A binder for the Abi-like protein from Candidatus Roizmanbacteria has to cover a broad, mostly helical surface where aromatic and aliphatic side chains lie among charged ones. The chemical problem is to bury the oily parts closely without stranding the charges. All structures and outcomes here are model predictions, and none has been checked by experiment.

Target sequence: MQLEARSGKPSAVSIELLVAEIRKNNLPDNKKGPFFTKLIQNYCAIFCVASFDRLQENPRFKKIENEPVIQFFRHIRNGCSHGNKFFFKTYIDKKTGKKTQEPTKLAQFRGLAIDRKLMGGKVFFDFLSAGDIPYLIEDVSKELEKLQK

The starting design is a 71-residue minibinder with three helices: SIADFVRLLFEDDDDDDDDDALEAFLSVGLELLKDIAAQGGIENYEEIVEIIEIIIKLFEELRRRRRRRRR

Each variant is compared with the parent sequence, meaning the best design up to that point.

Under the variant combining L9M, L33Y, I52F and I55V, interaction with the target is predicted to be strongly disfavoured. In the parent sequence, binder Leu9 lies against target Arg54, Leu55 and Leu144, and binder Leu33 against Tyr43, Phe47, Ile133 and Pro134. The binder's Ile52 and Ile55 meet target Leu39 and Tyr43, respectively. The variant has no reliable placement, so reshaping these hydrophobic contacts together may spoil the fit, but no single edit can be blamed.

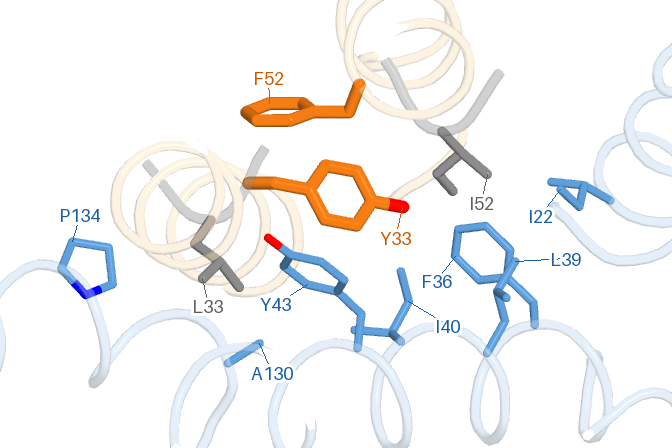
L33Y and I52F near target Leu39, Tyr43 and Pro134, with old side chains gray, new ones orange and target residues blue. Dashes in these pictures mark polar contacts in a single prediction; a bond that most other predictions lack is treated as absent in the text.

Once S1N and V49Q are introduced, the binder is expected to bind more weakly. Its Ser1 had made backbone hydrogen bonds to target Ser141 and Glu145, while its Val49 only grazed target Ile22. The new complex is too uncertain to interpret, and the old contacts offer no clear explanation.

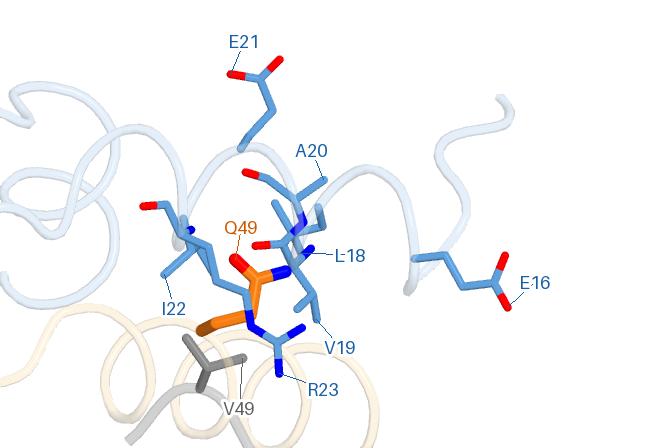
V49Q beside target Val19, Ile22 and Arg23.

I'd call the combination of L8F, L33F, Y45E and V49Q a big predicted winner for binding. Binder Phe33 keeps the leucine's partners and adds target Cys44 and Ala130, suggesting that a flat, nonpolar ring fills this hollow better. Binder Phe8 stays on target Leu144 but trades Glu145 and Gln148 for Leu55 and Asn58. Less promisingly, binder Glu45 gives up the tyrosine's contact with target Phe36 and sits near the like charge of Asp29, while binder Gln49 only brushes the surface.

The whole binder shifts, bringing its Ile51 onto target Phe36 and its Ile52 onto Phe35, and breaking its Asp12 salt bridge to Arg60. The credit belongs to the group, and all four edits enter the parent sequence. V49Q is evidently tolerable in this company.

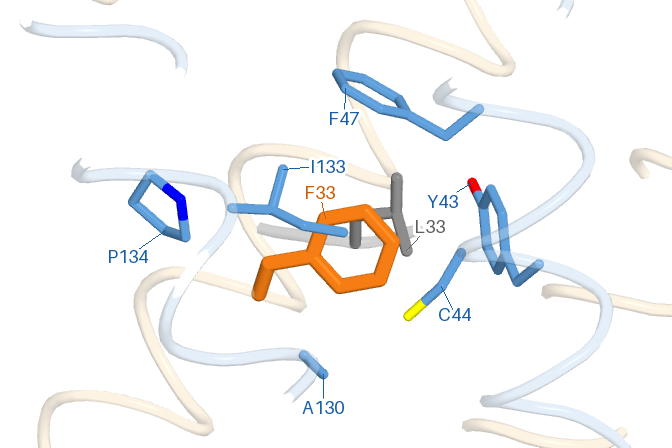
L33F among target Tyr43, Cys44, Phe47, Ala130, Ile133 and Pro134.

The D19R and F25Y variant should bind far less tightly than the parent sequence, and it finds no dependable position in the model. Binder Asp19 had formed a salt bridge with target Arg54, so arginine would put two positive charges together. Binder Phe25 had rested against target Tyr43 and Ile46, where an added hydroxyl may be hard to accommodate.

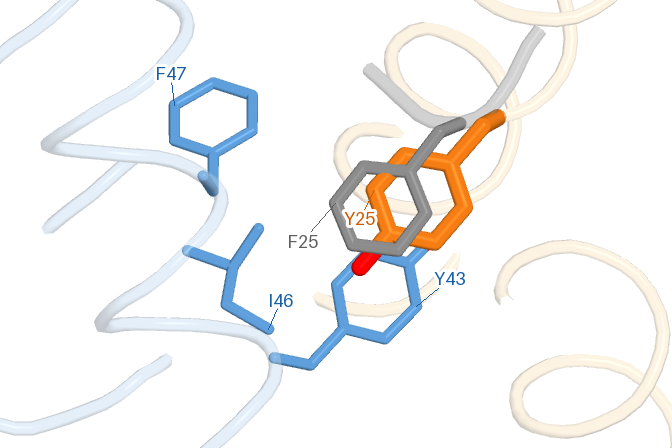
F25Y beside target Tyr43, Ile46 and Phe47.

After F5Y, F10D, F25M and L30V, the binder likely binds much more loosely. Its Phe5 had nestled among target Ser51, Ile137, Val140 and Leu144, its Phe10 against Arg54, its Phe25 against Tyr43 and Ile46, and its Leu30 against Phe47 and Ile137. No trustworthy complex emerges. Aspartate could in principle pair with Arg54, but any such benefit seems outweighed in a variant that removes two rings, makes another more polar and shortens a leucine.

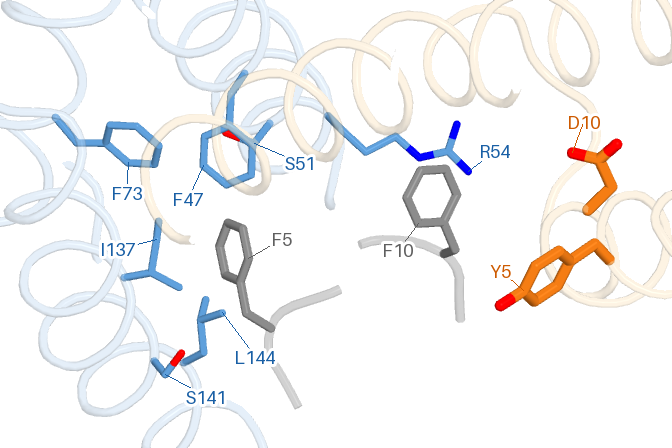
F5Y and F10D near target Ser51, Arg54, Ile137 and Leu144.

With D19E and I55Y, the computed interaction is strongly disfavoured. Glutamate keeps the charge that binder Asp19 offers target Arg54, but lengthens its reach. Tyrosine is much bulkier than binder Ile55, which fits against target Leu39 and Tyr43. Crowding or a misplaced charge could be responsible, but the binder's location is too uncertain to tell.

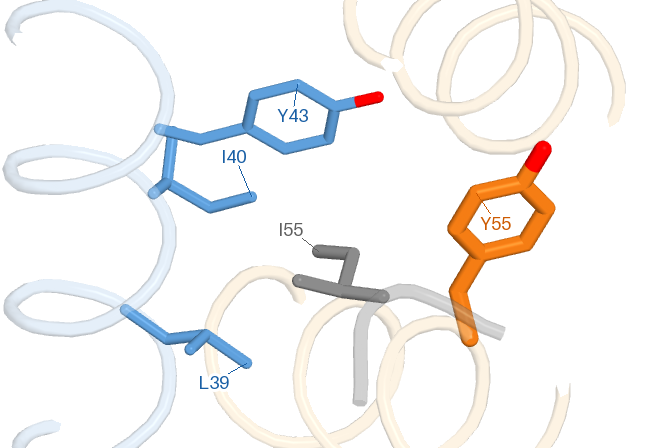
I55Y next to target Leu39, Ile40 and Tyr43.

Introducing L26A and L58N makes for a much weaker predicted binder, with no settled binding arrangement. Alanine removes most of the side chain that binder Leu26 lays against target Phe47 and Ser51, probably leaving a gap. Binder Leu58 hardly reaches target Tyr43, though asparagine, a poor helix former, could unsettle the third helix.

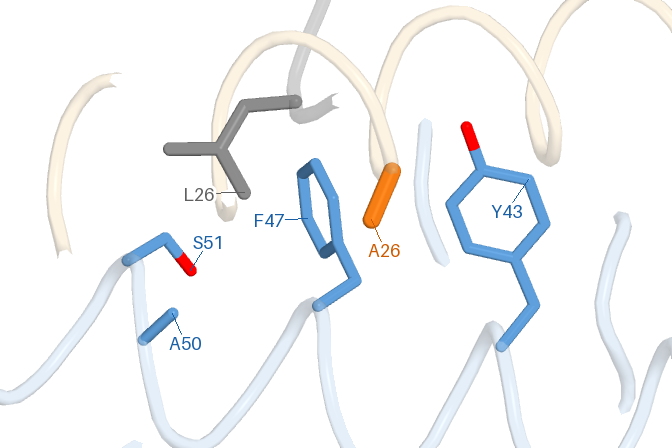
L26A facing target Phe47, Ala50 and Ser51.

I'd call F5V with F10Y a heavy loser for predicted binding. Valine likely cannot span the space that binder Phe5 fills between target Ser51, Ile137, Val140 and Leu144. Tyrosine at binder position 10 retains a ring to lay against target Arg54 and looks the milder edit, although the lack of a credible complex leaves that unproven.

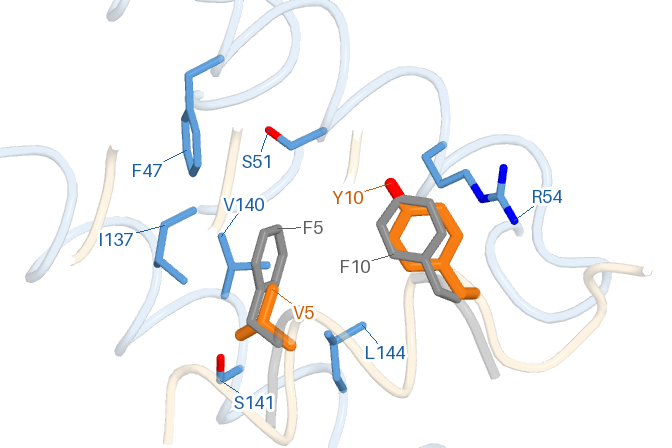
F5V and F10Y near target Arg54, Ile137, Val140 and Leu144.

The I2T and R66Y variant should bind more tightly than the parent sequence. Binder Thr2 keeps the contact with target Pro134 and exchanges Glu138 for Ile137. At the other end of the chain, binder Arg66 had only skimmed target Ser7, whereas Tyr66 lies against Lys9 and Pro10. An uncharged ring plausibly suits proline and the hydrocarbon stem of lysine. Binder Ile36 also gains target Ile40, and binder Arg67 forms a salt bridge with Glu16. Both edits are carried forward, their separate contributions unknown.

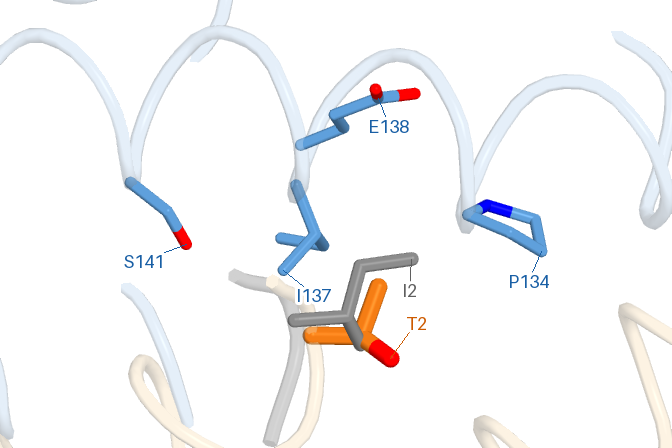
I2T beside target Pro134, Ile137 and Glu138.

After D19T and L30N, binding is likely to be far looser. Binder Thr19 is uncharged and scarcely reaches target Arg54, so the salt bridge disappears. Binder Asn30 retains only glancing contact with target Phe47 and Ile137, nonpolar side chains that offer little to an amide. Binder Ile36 also loses target Ile40. Losing both a charge pair and hydrophobic burial probably explains the decline.

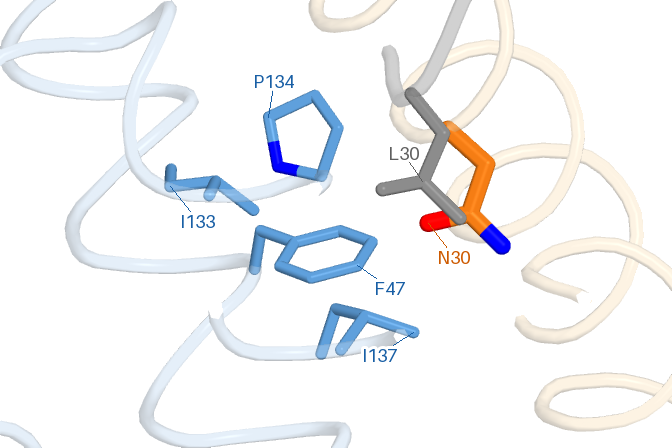
L30N facing target Phe47, Pro134 and Ile137.

Under the F5L and R63N variant, interaction is predicted to be heavily disfavoured, and the binder cannot be placed with confidence. Leucine is hydrophobic but lacks the breadth of binder Phe5, which may matter in the pocket lined by target Ile137, Val140 and Leu144. Asparagine is also much shorter than binder Arg63, which stretches along target Ile15 and Glu16.

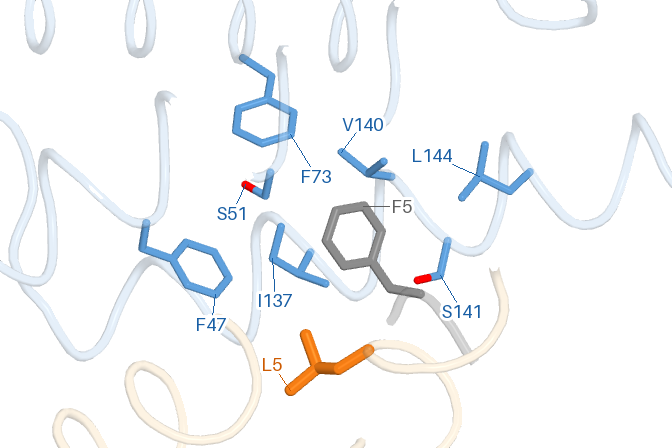
F5L among target Ser51, Ile137, Val140 and Leu144.

Once E60Q and R63Q are introduced, the modelled binder is neither appreciably tighter nor weaker. Binder Gln60 loses the glutamate's salt bridge with target Arg23 and most of its contact with Val19. Binder Gln63 still lies along target Ile15 and Glu16, as arginine did. Neither charge appears essential, at least when both go together. The parent sequence stays unchanged.

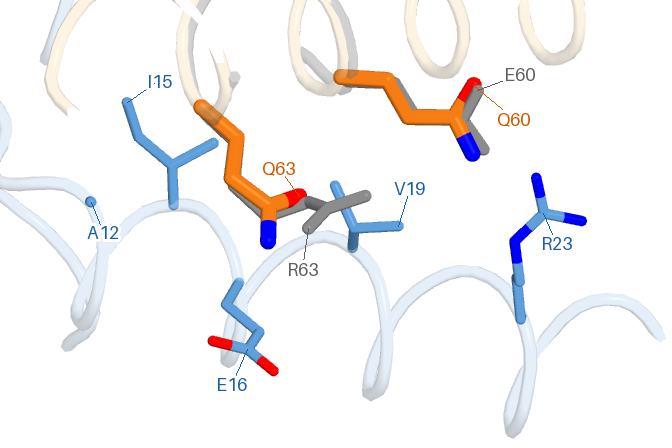
R63Q and E60Q near target Ile15, Glu16, Val19 and Arg23.

I'd call L26M with L32R a severe predicted loser for binding. Methionine puts a longer, more flexible chain where binder Leu26 meets target Phe47 and Ser51. Arginine brings a charge to where binder Leu32 rests on target Tyr43. Poor shape or partial burial of that charge may be the cause, but there is no convincing complex to inspect.

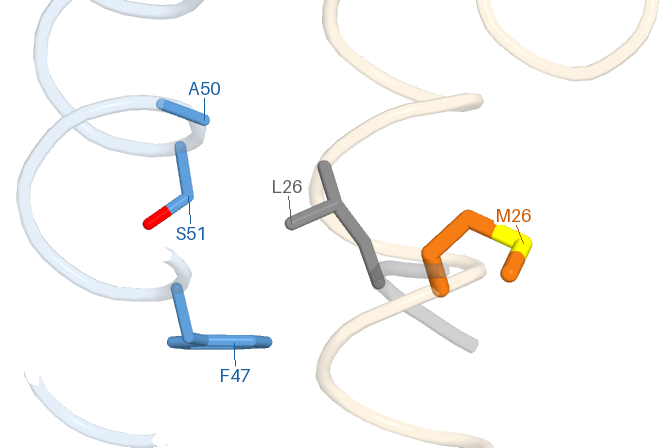
L26M beside target Phe47, Ala50 and Ser51.

The D4P and L26I variant should hold the target more tightly than the parent sequence does. Binder Asp4 had sat near the like charge of target Glu145. Proline removes that repulsion and settles against Ser141 and Glu145, and its ring is usually tolerated in the first turn of a helix. Binder Ile26 keeps the leucine's partners, target Phe47 and Ser51. Binder Phe5 gains target Phe73 and a backbone hydrogen bond to Ser141, while binder Phe8 reaches Leu147. These gains suggest a better seated first helix, though neither edit is tested alone. Both join the parent sequence.

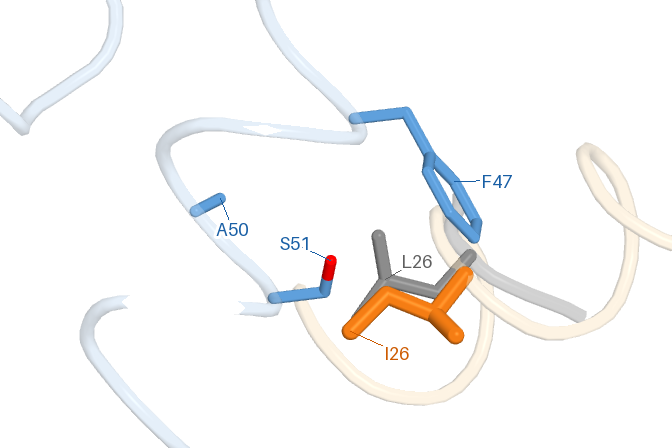
L26I next to target Phe47, Ala50 and Ser51.

After D20S and L32F, the binder likely binds much more loosely. Binder position 20 has no consistent target partner before or after, and binder Phe32 touches the same target Ile40 and Tyr43 as leucine. Further off, binder Thr2 loses target Pro134, and binder Gln49 loses a hydrogen bond to target Lys32. The larger ring may nudge the binder out of place, but the contacts do not explain so large a drop.

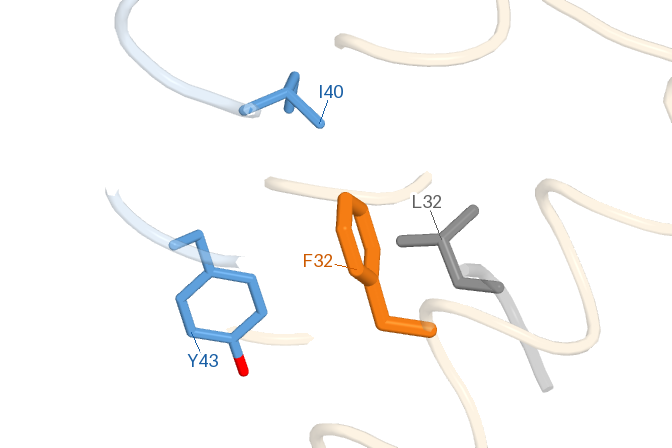
L32F beside target Ile40 and Tyr43.

With F8V and A37Q, interaction is expected to be strongly disfavoured. Binder Val8 keeps target Leu144 and makes a backbone hydrogen bond to Asn58, but no longer reaches Leu55 or Leu147. Binder Gln37 adds to the alanine's contact with target Gly131, hydrogen bonding to its backbone and touching Pro134 and Tyr135. Meanwhile, binder Phe5 loses target Leu144 and binder Arg63 loses Ala12. The new polar contacts apparently cannot repay the lost hydrophobic burial.

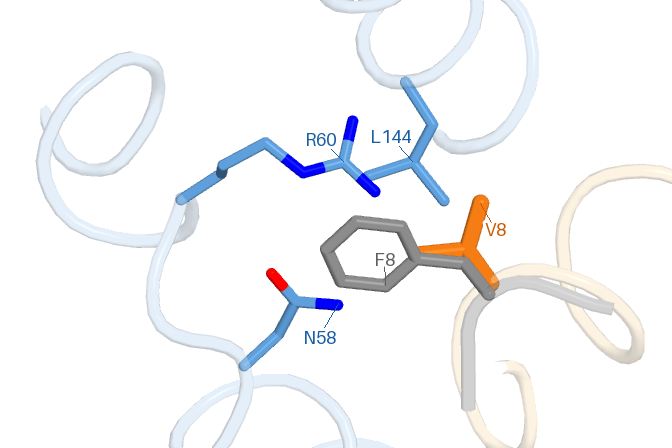
F8V near target Asn58, Arg60 and Leu144.

The best design overall is the parent sequence carrying I2T, D4P, L8F, L26I, L33F, Y45E, V49Q and R66Y. It is predicted to bind far better than the starting design, with a confidently modelled interface.

Final sequence: STAPFVRFLFEDDDDDDDDDALEAFISVGLELFKDIAAQGGIENEEEIQEIIEIIIKLFEELRRRYRRRRR

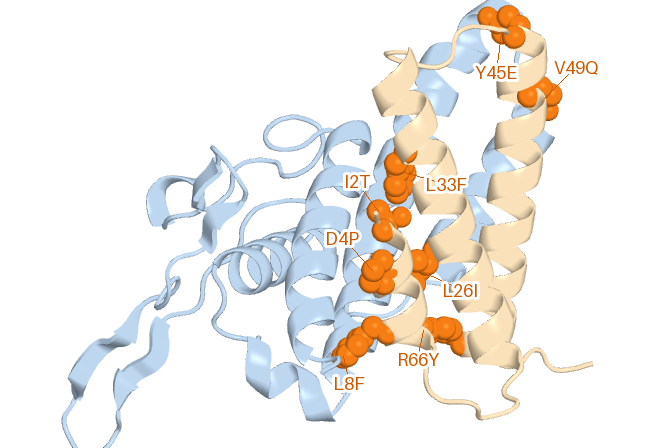
The whole final complex, with the target pale blue, the binder pale orange and side chains that differ from the start as orange spheres.

The predictions favour a binder that fills this target's hydrophobic patches with closely fitted side chains, although edits made in groups leave each preference an inference. Phenylalanine is favoured at binder positions 5 and 8, on either side of target Leu144, and at 33, between target Tyr43, Phe47 and Pro134. Around those same two target aromatics, the models favour binder Phe25, isoleucine or leucine at 26, leucine at 30 and 32, and Ile55. Target Arg54 is well served by binder Asp19, with Leu9 and Phe10 alongside.

At the edges, the predictions favour proline at binder position 4 beside target Glu145, threonine at 2 near Pro134, and tyrosine at 66 against Lys9 and Pro10, while binder positions 60 and 63 accept glutamine together. They argue against shrinking the phenylalanines at 5 and 8, putting polar groups on the hydrophobic face, enlarging binder residues 32 and 55, or giving up the aspartate that pairs with target Arg54.